Designing a nanobody against an ArpU family regulator

The starting design is a 112-residue nanobody modelled against the helices of an ArpU family phage transcriptional regulator from Lactobacillales, possibly just one domain of that protein. All structures here are predictions, and each effect on binding is a computed judgment of the modelled interface, not a measurement.

Target: MTTLLPDVDVEATKKNARRVLRQYSRLEREAGKNYSQRLTVEISDMPRGSASIKSTPIEDMVTKKVTAEKKVWEILEAIYLLPRLSKEILWYSYIDKDHWSVTKIARALDYSDKAIEKYKSRALIEFAEAYHAKQLTVYKMYD

Starting nanobody: EVQLVESGGGLVQAGGSLRLSCVASGIGSSLNMLAWYRQPPGNERDWVATIAGSFTRYADSVKGRFTVSRDNAKNTLYLQMNSLEPEDTATYYCWDMLTEIWGQGTLVTVSS

Predicted structure:
């Protein structure tokens, strides 16, 4: 029996991809936090009798940093798997600190603004398919 | 288009140190998604390290011995190699992961 692929809900899929990609800057800052300063503050404020139990706040800060870095790499690895043009467009749009406009990307890559808009839409779908941490691709439902 | 030029290779004794440079030029000026690879004589290219944004990762075989760093003012990526072993002998390449451009390579020879 031949199974047909379900149609992709393009707009919902792109929305999911954008939601993940927009988290990059926050995750980058969170992963880069200096927990040595936080560890010093946490130790000086901890009640004496609960130090062994209260190692959880220190573990939570270290775990939060490690978790943010893991999520950053999940995003970057998904971008890395994409075709060259798609990698460049999403990198400049979401990862580069300047968050390049479509016009700046188009000029740098020698495309029209409209072509970059089209290729960015395609790149978001490709990112959703490449992203491992959870399924971002949304399929239309039929009776 | 990005151009990448590696330098700093040479002959070094086991246990020694060497610092490789990769100078980038061209569109984007970004050193944000680059990798070091190496190709031992007669073998395939092996991944060594990646720098992406502010994050780095290392192959297990070099972790703790090699350090990637970046000088944005000089548009240069560095690979600091310490505690070198003969099995580190290879041609070292930098690679722009975004544009998929390779440098020409720089040879590192580690003698016993």
């Amino acid at each position: 029996m031949t199974t047909l692929l379900p149609d992709v809900d393009v707009e919902a899929t792109k929305k999911n991809a954008r939601r993940v990609l927009r988290q990059y800057s926050r995750l980058e800052r969170e992963a880069g936090k200096n927990y040595s300063q936080r560890l010093t503050v946490e130790i000086s404020d901890m009640p004496r009798g609960s130090a062994s139990i209260k190692s959880t706040p220190i573990e939570d800060m270290v775990t939060k940093k490690v978790t943010a870095e893991k999520k950053v790499w999940e995003i970057l690895e998904a971008i890395y798997l994409l075709p060259r043009l798609s990698k460049e467009i999403l990198w400049y749009s979401y990862i580069d600190k300047d968050h390049w406009s479509v016009t700046k990307i188009a000029r740098a890559l020698d495309y029209s603004d409209k072509a970059i808009e089209k290729y960015k839409s395609r790149a978001l779908i490709e990112f959703a398919e490449a992203y491992h941490a959870k399924q971002l691709t949304v399929y239309k439902m039929y009776d | 288009e990005v151009q990448l030029v590696e330098s700093g290779g040479g002959l070094v004794q086991a246990g020694g140190s060497l610092r490789l440079s990769c100078v980038a030029s061209g569109i984007g000026s970004s050193l944000n998604m680059l990798a070091w690879y190496r190709q031992p004589p007669g073998n395939e290219r092996d991944w060594v390290a990646t720098i992406a944004g502010s994050f780095t990762r290392y192959a297990d075989s070099v972790k703790g011995r090699f350090t990637v760093s970046r000088d944005n003012a000089k548009n240069t990526l560095y690979l600091q190699m310490n505690s070198l072993e003969p099995e580190d002998t290879a041609t070292y390449y930098c690679w722009d992961m975004l544009t998929e451009i390779w440098g020409q390579g720089t040879l590192v020879t580690v003698s016993s």

Numbering runs sequentially along each chain, not by an antibody scheme. The nanobody's CDR2 loop gathers around target W73, with F55 settled beside it and R57 forming a salt bridge to target E77. CDR1 leans on target W91, while CDR3 lies along target Y80, R84, K87 and W91. Every mutant changes nanobody residues in the best design so far, the incumbent, and is compared with it.

The first mutant is N32T/F55Y/T99S. N32 rests against target W91, F55 nestles among target E28, A31, E69, V72 and W73, and T99 makes a backbone hydrogen bond to target R84. This is expected to be a much weaker binder. The model finds no reliable placement for it, and with all three loops altered, no single change can be blamed.

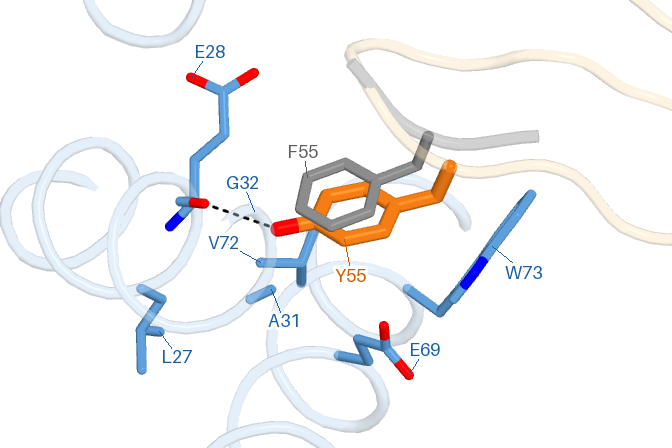
F55Y among target E28, A31, E69, V72 and W73, with the old side chain gray, the new one orange and target residues blue. Dashes in these pictures mark polar contacts in a single prediction; a bond that most other predictions lack is treated as absent in the text.

I27V/F55Y/T99L alters the same F55 and T99 contacts, plus I27, which has no lasting contact with the target. The prediction is a far weaker binder. Y55 keeps the phenylalanine's neighbors and hydrogen-bonds to the backbone of target E28, while L99 retains the bond to target R84 and lies against it. V27 stays clear. These contacts do not explain the drop.

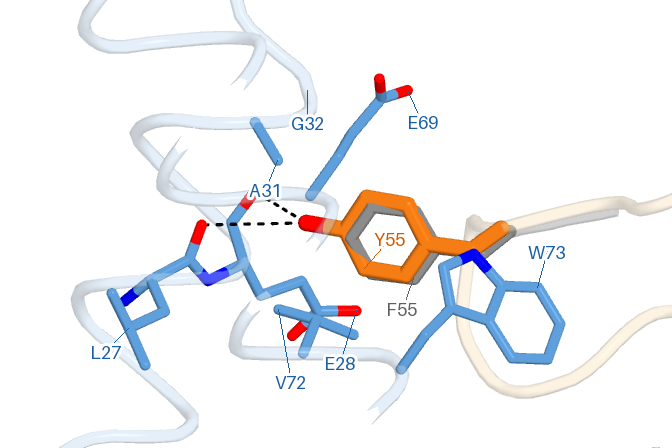
F55Y beside target E28, A31, V72 and W73.

F55D acts alone on the ring held between target E28, A31, E69, V72 and W73. Binding is expected to be much weaker, and no dependable complex emerges. Aspartate probably fails twice over, giving up a broad nonpolar surface and bringing negative charge between two glutamates.

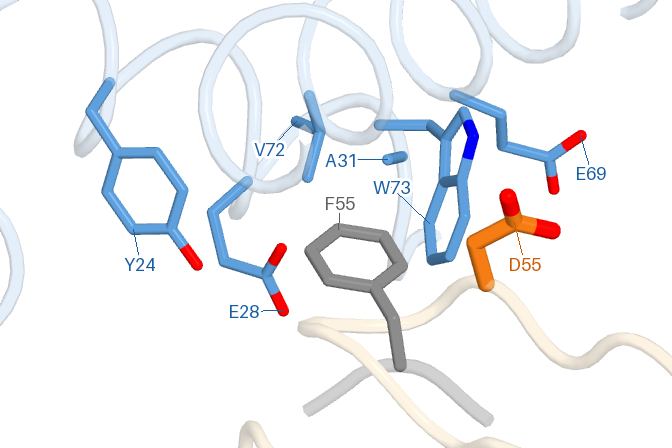
F55D with target E28, E69, V72 and W73.

In S54G/L98K/E100S, the outgoing serine hydrogen-bonds to target E28, the leucine sits against target K87 and W91, and the glutamate pairs with that same K87. A far weaker binder is predicted, with no trustworthy docking. Removing an acid and adding a base next to a target lysine could be the trouble, though the changes are not separated.

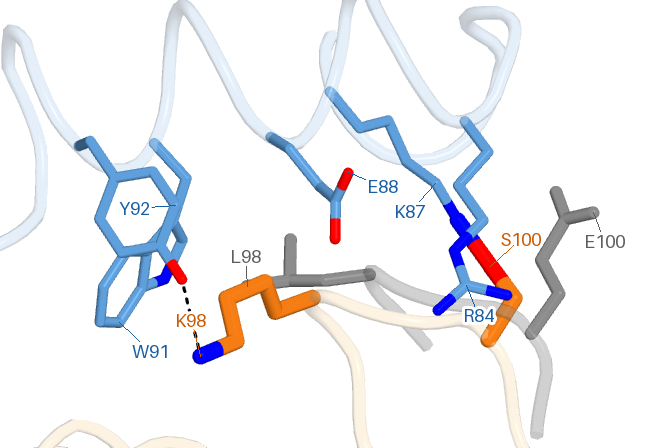
L98K and E100S near target R84, K87, E88 and W91.

T50Y/T56V/R57E reworks CDR2. T50 and R57 both contact target W73, R57 also bridges to target E77, and T56 only grazes target E69 and W73. The mutant is expected to bind much more weakly, and its position is uncertain. Plausibly, E57 repels the former salt-bridge partner, and the bulky tyrosine may crowd W73.

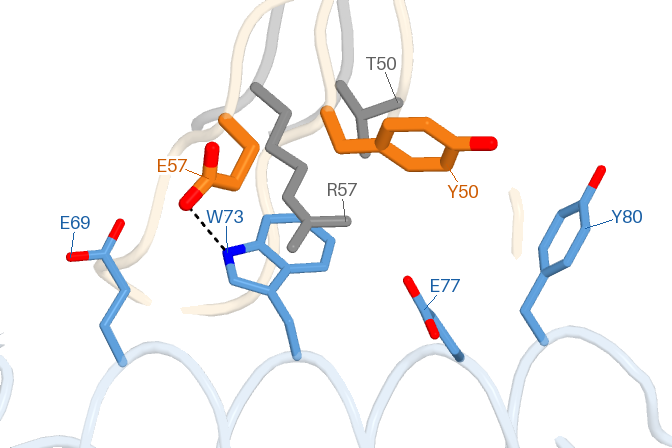
R57E and T50Y near target W73 and E77.

G28N/S30R moves to CDR1, where G28 just brushes target Y92 and S30 has no regular partner. This one is expected to be a stronger binder and becomes the incumbent. R30 forms a salt bridge with target D96, despite the like charge of target K97 nearby, and N28 lightly touches target A108. The S54 hydrogen bond to target E28 drops out. The new charge pair is the likeliest benefit, but neither change is tested alone.

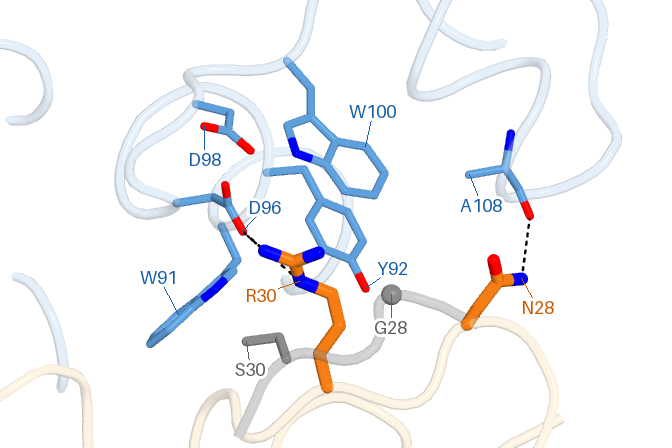
S30R and G28N with target Y92, D96, W100 and A108.

N32F/G53R replaces an asparagine that both rests on and hydrogen-bonds to target W91, and a glycine in faint contact with target Y24, E28 and W91. It comes out as a weaker predicted binder. F32 still meets W91 but cannot make the hydrogen bond, while R53 gains a salt bridge to target E28 and a hydrogen bond to the backbone of target I95. Perhaps these gains do not pay for fitting in two large side chains.

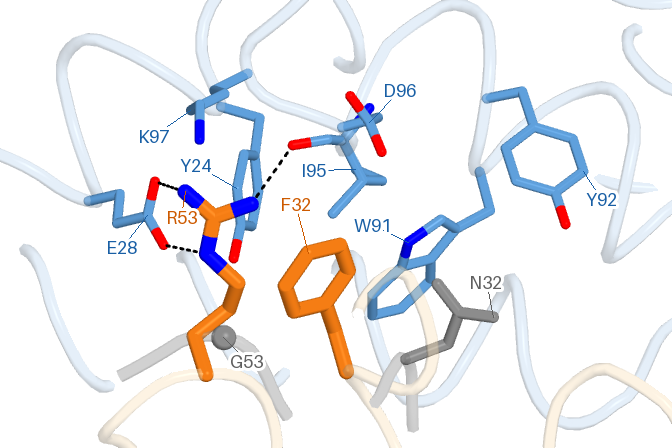
G53R and N32F near target E28, W91 and I95.

Next is M33I/W95E/T99D. M33 lies against target W91, the nanobody's W95 skims target Y80, and T99 has its backbone bond to target R84. Much weaker binding is expected, and the model cannot settle on an arrangement. Trading a large aromatic for an acid may undermine the nonpolar surface facing Y80, or the support for CDR3 itself.

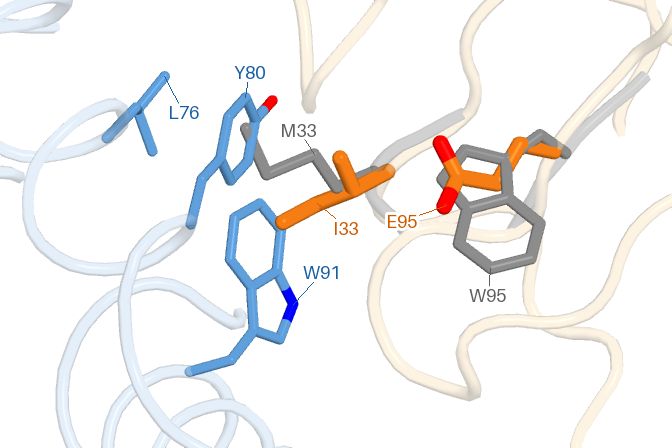
M33I and W95E facing target L76, Y80 and W91.

A52L/F55I/T56I changes F55 in its pocket, along with A52, which lightly meets target W73, L76 and W91, and T56, which grazes W73. The result is predicted to be a far weaker binder. L52 presses on target W73 and L76, but I55 no longer reaches target E28 or A31, and I56 makes no lasting contact. The nanobody shifts and R57 loses its salt bridge to target E77, suggesting that shape matters here as well as hydrophobicity.

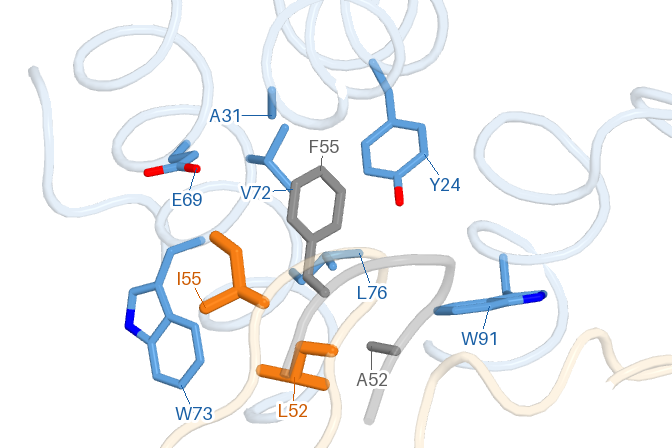
F55I and A52L around target A31, V72, W73 and L76.

With R57F/L98R, the residues replaced are the arginine spanning target W73 and E77 and the leucine against target K87, E88 and W91. This too is expected to be a much weaker binder. R98 gains a salt bridge to target E88 and a hydrogen bond to target Y92, and the nanobody's W47 and S54 pick up contacts. However, F57 cannot pair with E77 and moves onto target E69, V72 and W73, while F55 loses W73. Disrupting that CDR2 arrangement may outweigh the gains.

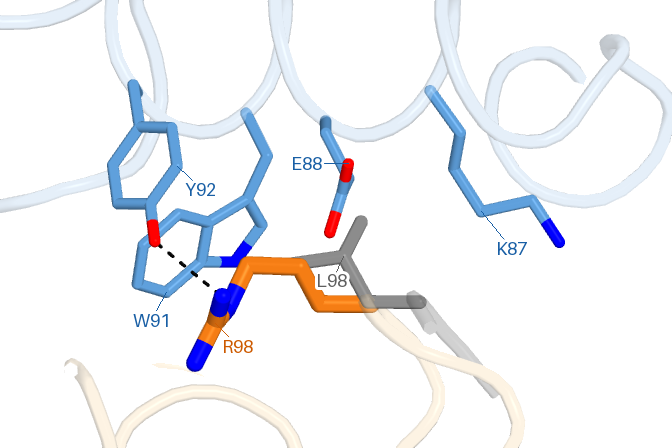
L98R beside target K87, E88, W91 and Y92.

N32L/L98H changes two neighbors of target W91: N32, which hydrogen-bonds to it, and L98, which also touches target K87 and E88. Predicted binding falls sharply. L32 has no consistent contact and H98 keeps only E88. Elsewhere, S54 regains target E28 and F55 loses target E69. Withdrawing from W91 at both positions is a likely cost.

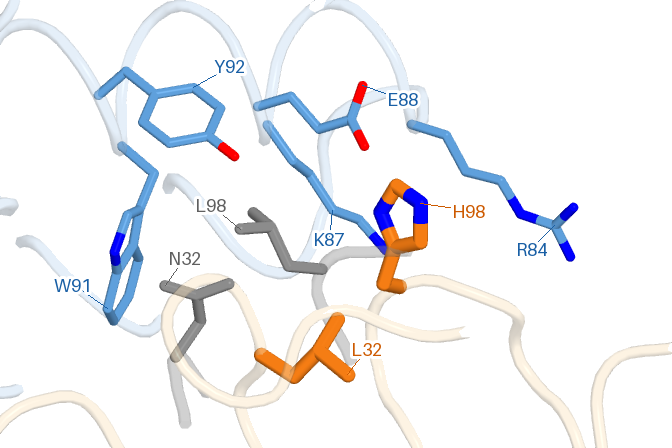
L98H and N32L near target K87, E88 and W91.

R30Y/A52L/E100W involves R30, paired with target D96, and the nanobody's E100, paired with target K87, plus A52 at the edge of target W73, L76 and W91. The expectation is a far weaker binder, with no reliable binding geometry. Neither aromatic can form a salt bridge, and all the added bulk may be hard to fit.

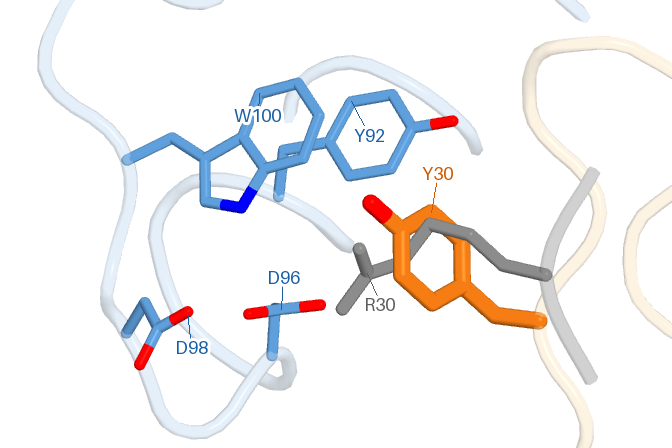
R30Y near target Y92, D96, D98 and W100.

G53D/F55Y/R57Q returns to CDR2, where G53 brushes target Y24, E28 and W91, F55 fills its pocket, and R57 contacts target W73 and E77. It is expected to be a much weaker binder. D53 hydrogen-bonds to Y24 and pairs with target K97, but sits near the like-charged E28. Y55 keeps the pocket contacts and again bonds to the E28 backbone, while Q57 holds only W73. Repulsion and the missing E77 salt bridge could both contribute.

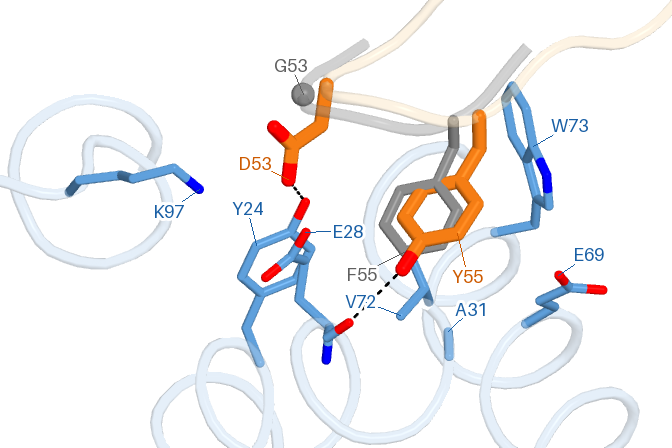
F55Y and G53D with target Y24, E28, W73 and K97.

T99K is a lone change to the threonine whose backbone bonds to target R84. A stronger binder is predicted, and it takes over as incumbent. K99 makes a salt bridge with target E88 and a hydrogen bond to target Y92. Its length and positive charge probably let it engage partners that threonine could not.

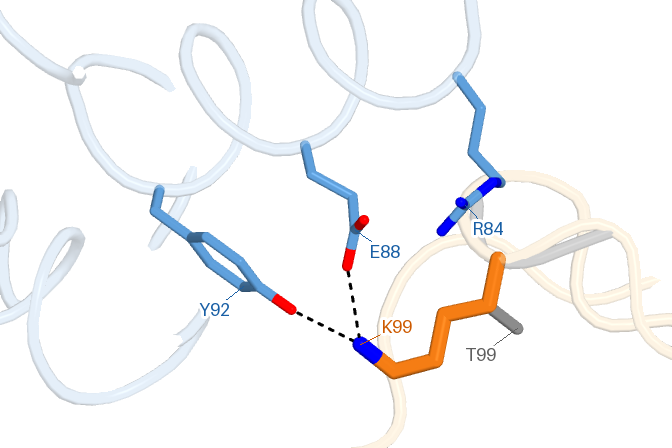
T99K with target R84, E88 and Y92.

N32D/L34M/S54G follows. N32 rests on and hydrogen-bonds to target W91, L34 has no persistent target contact, and S54 is again bonded to target E28 in this incumbent. The mutant is expected to be a stronger binder and is carried forward. D32 stays against W91 without the hydrogen bond and lies near the like-charged target D96. M34 and G54 make no lasting contacts, R30 loses a salt bridge to target D98, and M33 newly reaches target L76. That nonpolar contact may help, but the contacts do not clearly explain the gain.

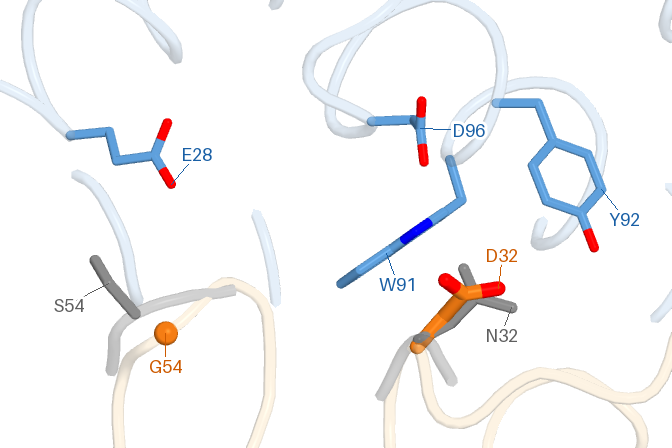
N32D and S54G near target E28, W91 and D96.

K99N changes only the lysine paired with target E88. Here a weaker binder is expected, so the lysine stays. N99 hydrogen-bonds to target R84 instead. Like threonine, this short neutral residue seems a poor substitute for a charge that reaches E88.

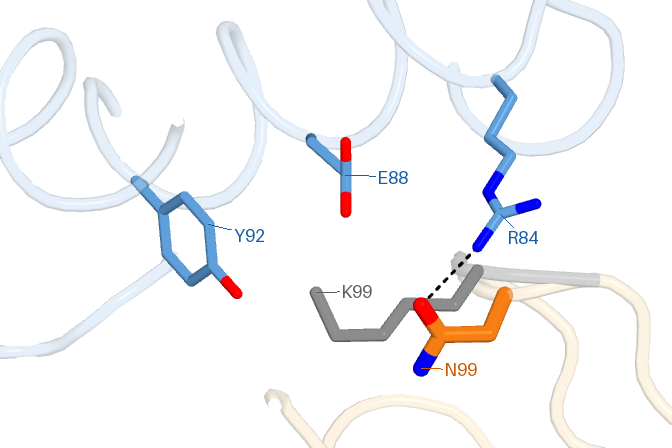
K99N with target R84, E88 and Y92.

The best design overall carries G28N/S30R/N32D/L34M/S54G/T99K. It has a confidently modelled interface and is expected to be a much stronger binder than the start.

Final nanobody: EVQLVESGGGLVQAGGSLRLSCVASGINSRLDMMAWYRQPPGNERDWVATIAGGFTRYADSVKGRFTVSRDNAKNTLYLQMNSLEPEDTATYYCWDMLKEIWGQGTLVTVSS

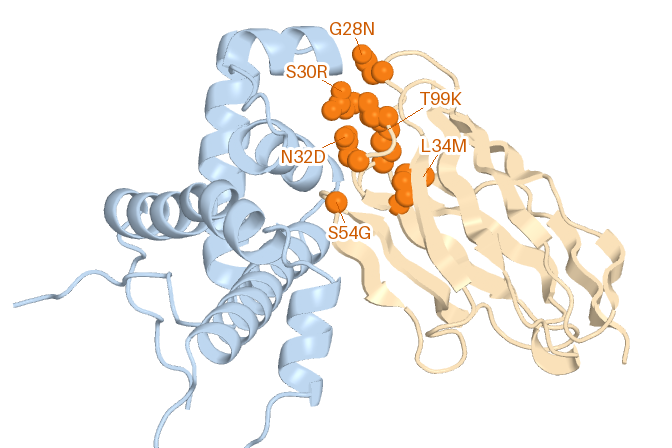
The final complex, with the target pale blue, the nanobody pale orange and side chains that differ from the start as orange spheres.

The predictions favor a binder that covers this target's exposed aromatics and pairs with the charges around them. In CDR2, that means phenylalanine at 55 against target A31, V72 and W73, with T50 alongside and arginine at 57 reaching target E77. Methionines at 33 and 97 and leucine at 98 supply nonpolar cover for target L76, Y80 and W91. Around the edge, the favored partners are lysine at 99 for target E88, arginine at 30 for target D96, and glutamate at 100 for target K87. The nanobody's N28 adds a hydrogen bond to the backbone of target A108, and its position 32 accommodates asparagine or aspartate against target W91.

The clearest things to avoid, each tested alone, are aspartate at 55 and giving up the lysine at 99 for a short neutral residue. Mutants that put tyrosine or isoleucine at 55, replace R57, L98 or E100, or enlarge positions 32, 52 or 53 are all predicted to bind more weakly too, although those changes always come with others and their individual costs remain uncertain.